# Side-chain swaps in a nanobody against a J domain-containing protein

The target was a J domain-containing protein from Pseudomonadota.

Target sequence: MLKWLLLLAIVYAAWRFLRPAPKRQRSPLAEARALLGVTHDADEAAIRAAHRRLISEIHPDRGGSPERARQANAARDTLLARLRRD

Starting nanobody, numbered sequentially rather than by an antibody scheme: DVQLVESGGGLVQAGGSLGLSCAASGTISSIGWMGWYRQAPGKQREMVATSLDPDIIRYADSAKGRFTISRDNAKNTVYLQMNSLKPEDTAVYYCNYLDFSSSSGYTNYWGQGTQVTVSS

Predicted structure:
């Protein structure tokens, strides 16, 4: 009787701690490159040009939003930070 | 933060010309829209012309063909050349800087305004 309760407790604990790892998300670098439309080997000038092109479409008078601007800025900063490490 | 100082406003006769300038000082990012809005008494402020850089320019329909915006990034200064002025152009003209370097997305900065009066 007690052995079976201990087994159930062990199985429950194992299930609890062995839950599937979160899905592997696409890397922040890959997301930033997709947002700006740049290749893996883009240099600083290409990243800044892509950001400038994207923000040319973002203006509050034409339906632009701070959220779109934050995404564009974050993508630029993410890619520039990687270049400086290299 | 950014401070904007307009100059060049005044009184001019209809058909005349006037040049406005706006110098930006303080912590300026490398990228943002600089331009001109205007507000006539009893009306909402409206865009006149704005520039992201020398090559990307937007004009209001009322300004096309008469007004020219230009920008000197070395001096952080934007200019508005206004030609063929009409009494309807009478307004306070405000410099605007929309800065895209902010983590909050973008930030608007406004000048104090300069009066432009066009007499018939």
């Amino acid at each position: 009787m007690l052995k079976w309760l201990l087994l159930l407790a062990i199985v429950y604990a194992a299930w609890r701690f062995l839950r599937p790892a979160p899905k592997r998300q696409r890397s922040p670098l890959a997301e930033a490159r997709a947002l700006l439309g740049v290749t893996h080997d883009a240099d600083e000038a290409a990243i800044r040009a892509a950001h400038r092109r994207l923000i040319s479409e973002i203006h509050p008078d034409r339906g632009g939003s701070p959220e779109r601007a934050r995404q564009a800025n974050a993508a630029r900063d993410t890619l520039l930070a990687r270049l400086r490490r290299d | 933060d950014v401070q904007l100082v307009e100059s060049g406003g005044g009184l001019v006769q209809a058909g005349g010309s006037l040049g406005l300038s706006c110098a930006a000082s303080g912590t300026i990012s490398s990228i943002g829209w600089m331009g001109w809005y205007r507000q006539a008494p009893g009306k909402q402020r409206e865009m006149v012309a704005t520039s992201l850089d020398p090559d990307i320019i937007r004009y209001a329909d009322s300004a096309k063909g008469r007004f020219t915006i230009s920008r000197d990034n070395a001096k952080n200064t934007v200019y508005l050349q206004m030609n063929s002025l009409k009494p309807e152009d009478t307004a306070v003209y405000y410099c605007n800087y929309l800065d895209f370097s902010s983590s909050s997305g973008y930030t608007n900065y406004w000048g104090q305004g300069t009066q432009v009066t066009v007499s018939s």

All structures and changes in binding here were computed, not measured.

## F100→V + S104→M + G105→I

In the binder's CDR3, F100 lay against target I55, I58 and A69. Backbone hydrogen bonds tied F100 and G105 to target N73, and S104 to target R70. The swaps made predicted binding much weaker. The candidate could not be placed reliably, perhaps because valine filled less space or isoleucine crowded the loop.

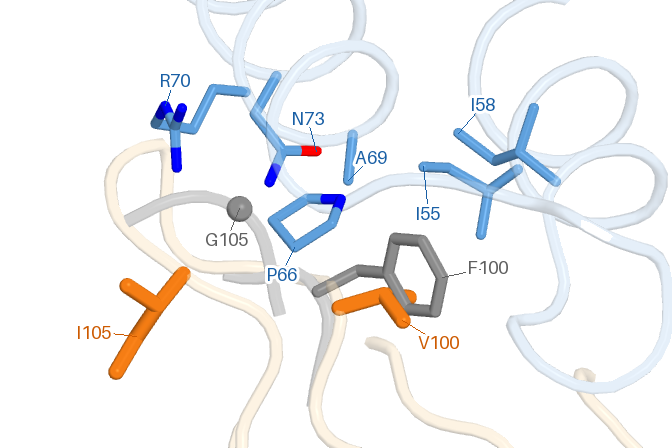
F100→V and G105→I, old side chains gray and new orange, with target I55, I58, A69 and N73 in blue. The close-ups each come from a single predicted structure, whose polar contacts are dashed; the text goes by what most predictions agree on, which may be fewer bonds.

## S30→R + I31→D + W33→Y

In CDR1, S30 had no lasting contact, I31 grazed target H51, I55 and R76, and W33 rested on target S56 and H59. With these swaps the modelled hold tightened, and the candidate became the running best.

D31 formed salt bridges with target R48 and R76 and leaned on H51. Y33 stayed against target H59 and hydrogen-bonded to R62 and the backbone of I55 and S56. R30 found no steady partner, and binder D53 lost its salt bridge to target R52. The new polar contacts probably suited this basic surface, though no swap was tested alone.

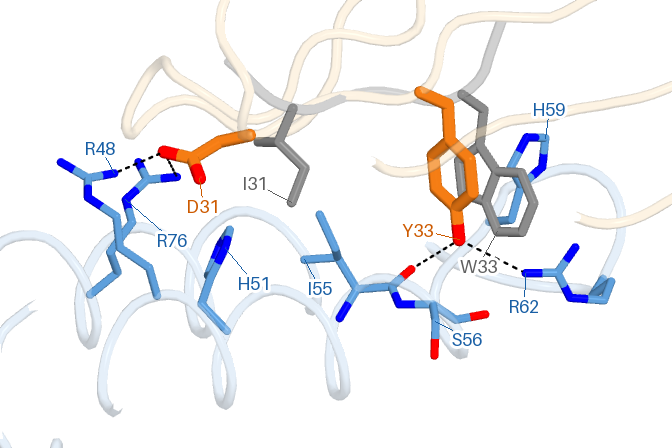
W33→Y and I31→D among target R48, H51, S56, H59, R62 and R76.

## L52→S

The binder's L52, in CDR2, nestled against target R52, I55 and S56. Given serine there, the candidate was expected to fall far short of the running best. No dependable complex emerged, suggesting that a small polar residue could not replace leucine's nonpolar bulk against this helix.

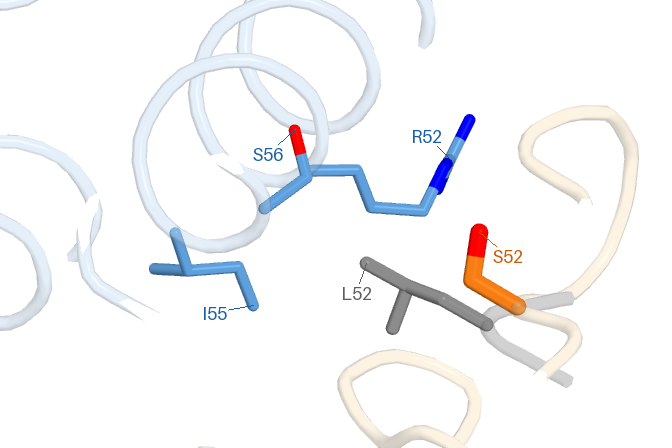
L52→S beside target R52, I55 and S56.

## L52→I + L98→I + S101→Q

L52 covered target R52, I55 and S56. In CDR3, L98 met target H59 and P60, and S101 made a backbone hydrogen bond to target R76. Together the swaps were predicted to be detrimental to binding. Both isoleucines kept the leucines' partners, while Q101 only brushed target N73 and R76. The lost bond or a poorer fit of the β-branched side chains may have been responsible.

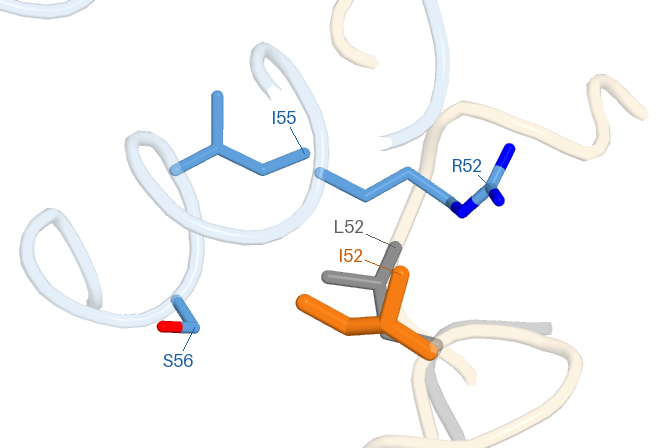
L52→I with target R52, I55 and S56.

## P54→I

P54, in CDR2, touched target R52. Under this swap the modelled interface became neither clearly stronger nor weaker, and proline stayed. I54 made no lasting contact, but binder D53 regained its salt bridge to target R52, possibly compensating.

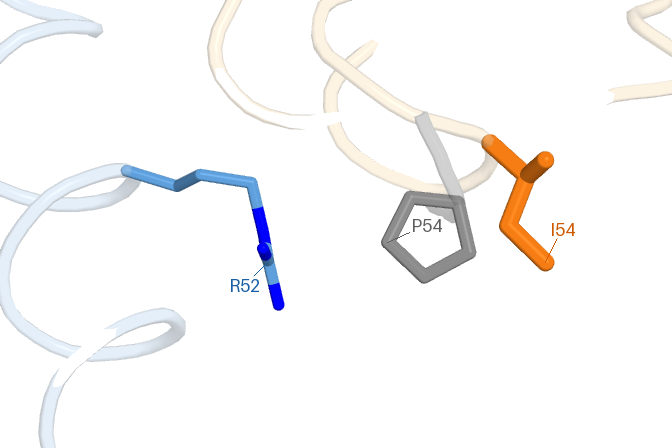
P54→I near target R52.

## D31→Q + F100→Y + Y106→Q

D31 paired with target R48 and R76, F100 sat on target I55 and A69, and CDR3's Y106 lay along target P60, S65, P66 and A69. Introducing the swaps sharply lowered predicted binding. The candidate had no trustworthy placement, plausibly because a complementary charge and an aromatic ring disappeared together.

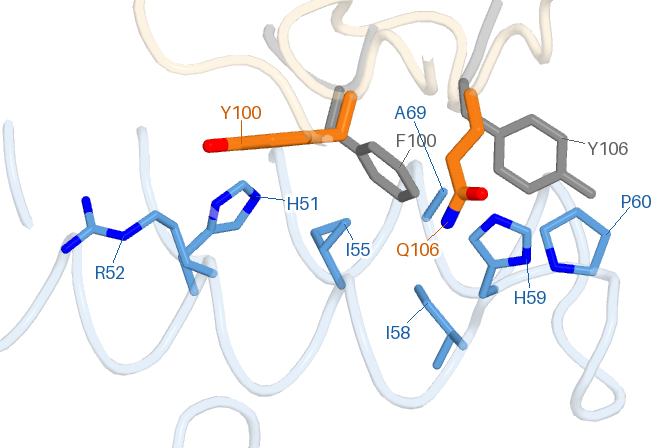
F100→Y and Y106→Q around target I55, I58, P60 and A69.

## Y33→W + S101→Y + G105→D

Y33 hydrogen-bonded to target I55, S56 and R62, while S101 and G105 made backbone bonds to target R76 and N73, respectively. These swaps made computed binding far weaker, leaving the bound arrangement uncertain. The starting design had accommodated W33, so strain in CDR3 may have compounded the loss of tyrosine's hydroxyl.

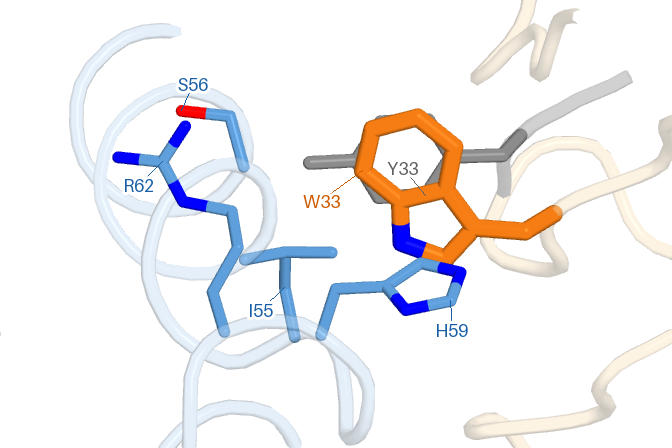
Y33→W beside target I55, S56, H59 and R62.

## R58→V + L98→R + Y106→V

CDR2's R58 lay against the like-charged target R62, L98 against target H59 and P60, and Y106 along the target's P60 loop. The predicted effect was a much looser hold, with no convincing complex. Any relief of repulsion was probably outweighed by losing the ring and putting a charge in leucine's place.

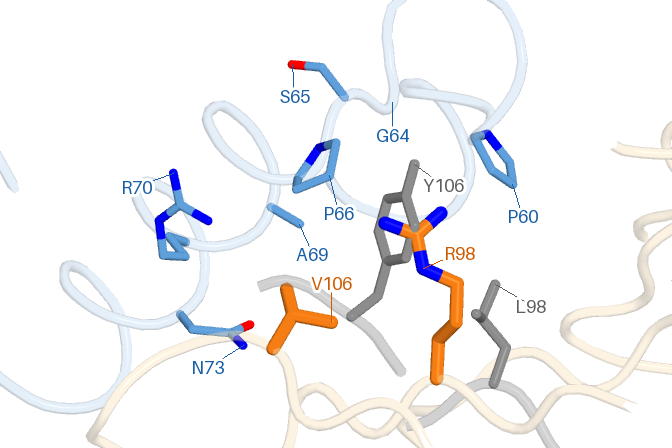
Y106→V and L98→R near target P60, G64, S65, P66 and A69.

## D31→G + S101→G + S103→G

D31 bridged to target R48 and R76, S101 bonded to that same R76, and CDR3's S103 skimmed target R70, N73 and D77. Given these glycines, the candidate was expected to bind far less well than the running best. Its position was unresolved, with lost salt bridges and a floppier loop both possible causes.

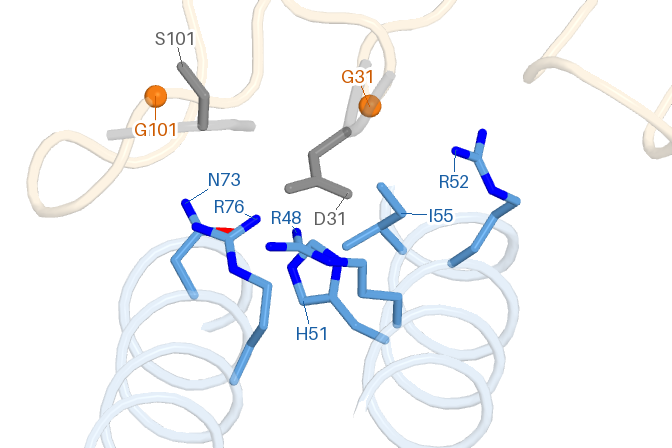
D31→G and S101→G with target R48, H51, N73 and R76.

## Y106→W

Y106 covered target P60, S65, P66 and A69 and hydrogen-bonded to the backbone of G64. This swap was predicted to benefit binding and was carried forward. W106 gave up the hydrogen bond but kept the packing and extended it to target I58, H59 and G64. Broad coverage of this loop by the larger indole apparently mattered more than that bond.

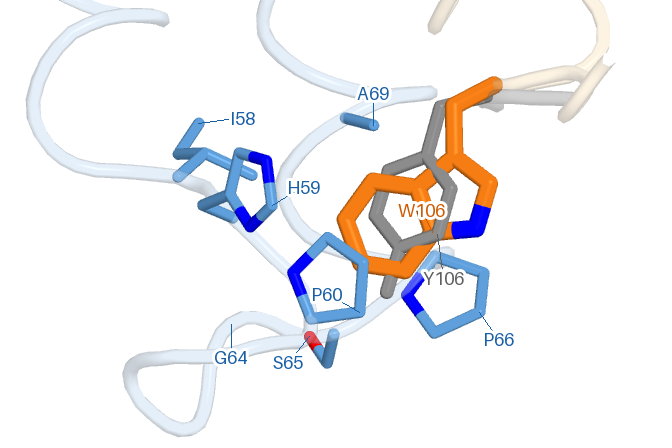
Y106→W against target I58, H59, P60, G64, S65, P66 and A69.

## L52→N + D53→N + S103→D

L52 pressed on target R52, I55 and S56, whereas D53 only grazed target R52, and S103 target R70, N73 and D77. Under these swaps the computed interface became much weaker, and no reliable geometry remained. As with serine earlier, a polar replacement for L52 may have been enough to explain the loss.

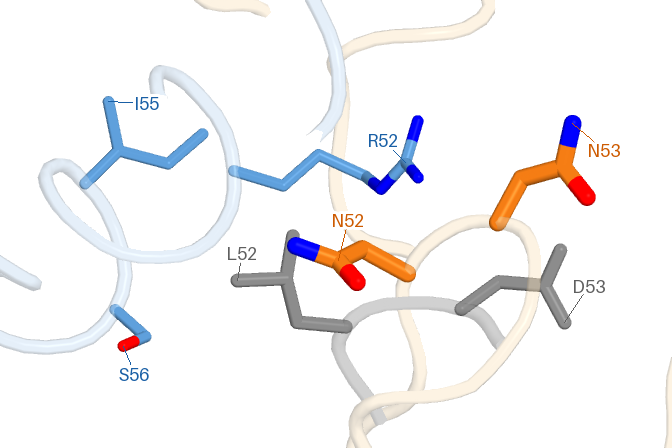
L52→N and D53→N beside target R52, I55 and S56.

## S102→G

S102, in CDR3, made a backbone hydrogen bond to target N73. Introducing glycine left predicted binding essentially intact, and the running best stood. G102 kept that bond and added one to target R76, while binder S104 gained one to target N73. Greater flexibility may have offset these gains.

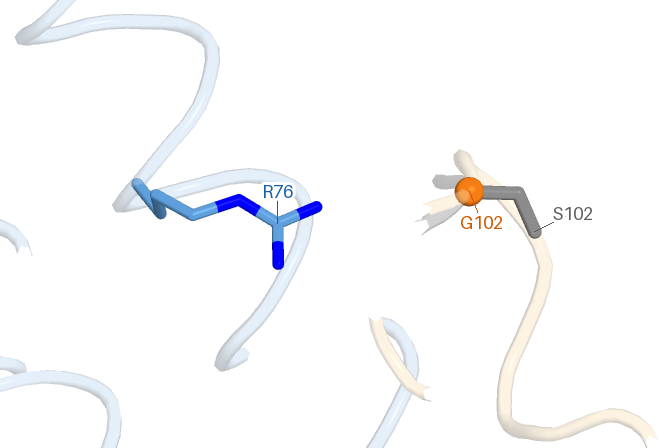
S102→G near target R76.

## I57→T + S102→G + T107→R

Neither I57 in CDR2 nor T107 in CDR3 steadily touched the target, while S102 bonded to target N73. This combination made predicted binding stronger and became the running best. The extra backbone bonds of G102 and S104 reappeared, but T57 and R107 made no persistent contact. Since S102→G alone had been about neutral, the contacts did not explain the gain.

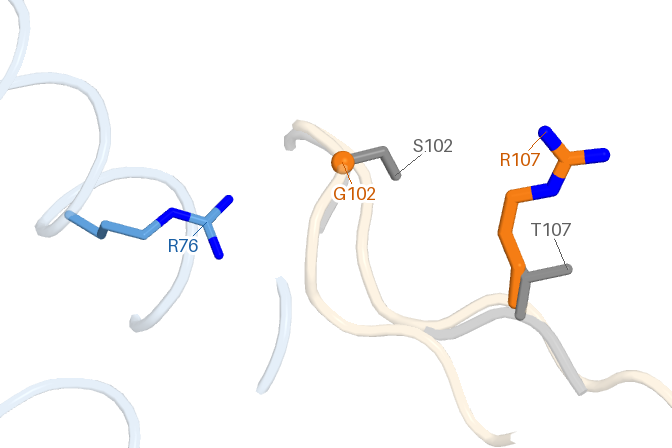
S102→G and T107→R, shown with target R76.

## D53→Y + F100→L + S104→Y

D53 brushed target R52, F100 spanned target I55, I58 and A69, and S104 made a backbone bond to target N73. With these swaps the modelled hold loosened greatly. L100 retained only target I55 as a packing partner, Y53 added nothing, and Y104 bonded to target R70 instead. Binder D31 also lost salt bridges to target R48 and R52. Leucine probably could not span the phenyl ring's patch, though the tyrosines may have contributed.

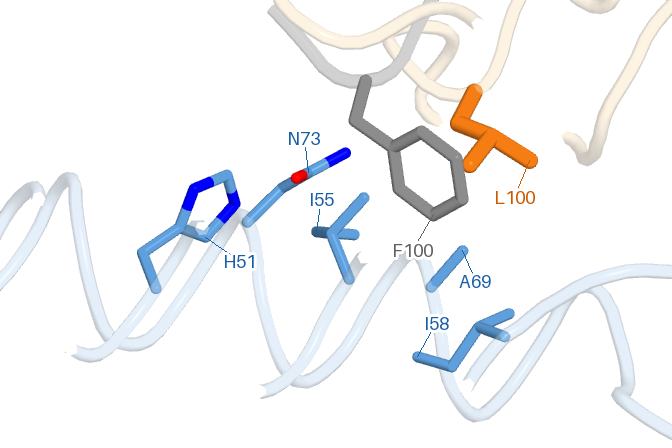
F100→L among target H51, I55, I58, A69 and N73.

## R30→S + D31→I + W106→Y

R30 sat near the like-charged target R52, D31 paired with target R48, R52 and R76, and W106 covered the target's P60 loop. Given these reversions, binding was expected to fall well below the running best. S30 had no steady partner, I31 made only glancing contacts, and Y106 no longer reached target H59 or G64. Lost salt bridges likely added to the cost of the smaller ring.

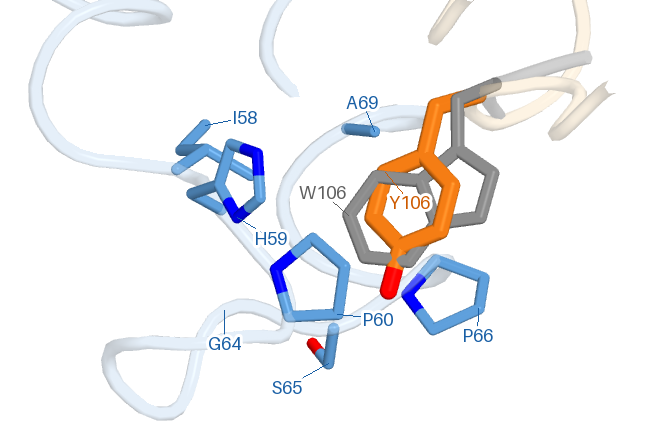
W106→Y along target I58, H59, P60, G64 and P66.

## Y33→V + D53→N + S104→K

Y33 engaged target I55, S56, H59 and R62, D53 skimmed target R52, and S104 bonded to target N73. The swaps were predicted to be strongly detrimental to binding. The nanobody shifted: V33 lost steady contact, N53 made a backbone bond to target R52, and K104 grazed target P66. Binder D31 also parted from target R48, H51 and R52, suggesting that Y33 had helped seat CDR1.

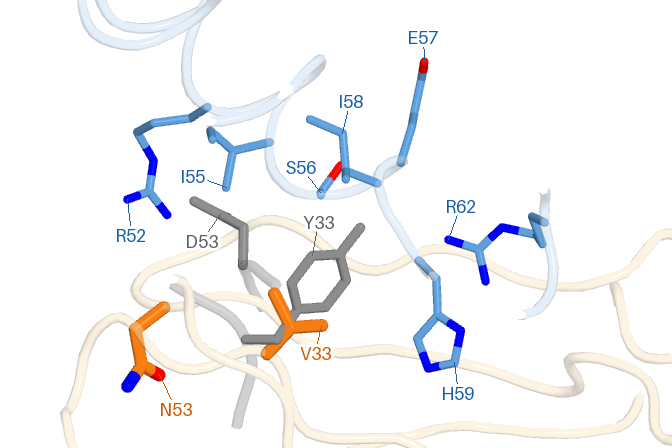
Y33→V and D53→N near target R52, I55, S56, H59 and R62.

## D31→S + Y33→E + L98→K

D31 held the target's arginine cluster, Y33 and L98 both lay against target H59, and L98 also touched target P60. Under these swaps the predicted interface became far weaker, with no credible bound arrangement. Removing the salt bridges while placing charges at packing positions was the probable cause.

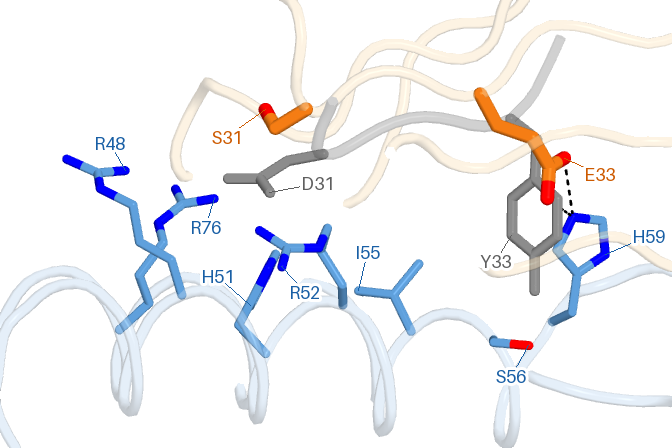
Y33→E and D31→S among target R48, R52, I55, H59 and R76.

## The final design

The overall best carried S30→R + I31→D + W33→Y + I57→T + S102→G + Y106→W + T107→R. It was predicted to bind far better than the starting nanobody, with moderate confidence in the modelled interface.

Final sequence: DVQLVESGGGLVQAGGSLGLSCAASGTISRDGYMGWYRQAPGKQREMVATSLDPDITRYADSAKGRFTISRDNAKNTVYLQMNSLKPEDTAVYYCNYLDFSGSSGWRNYWGQGTQVTVSS

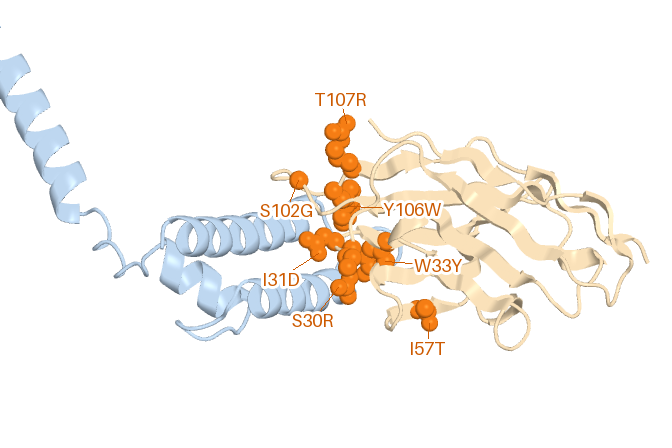
The final complex, target pale blue and binder pale orange, with side chains that differ from the start as orange spheres.

## What this target wants from a binder

The predictions favored aspartate at binder position 31, facing target R48, R52 and R76, and tyrosine at 33, combining packing with hydrogen bonds, although neither was tested alone. Single swaps gave firmer support to leucine at 52, against target I55 and S56, and tryptophan at 106, across the target's P60 loop.

The favored designs also kept binder F100 on target I55 and A69, L98 on target H59 and P60, and framework Y37 on target D61. Small residues at binder positions 101 to 105 accompanied backbone bonding to target N73 and R76.

The predictions disfavored polar residues at binder position 52. They also went against combinations that removed D31's charge, shrank the aromatics at 33, 100 or 106, put a positive charge at 98, or replaced G105.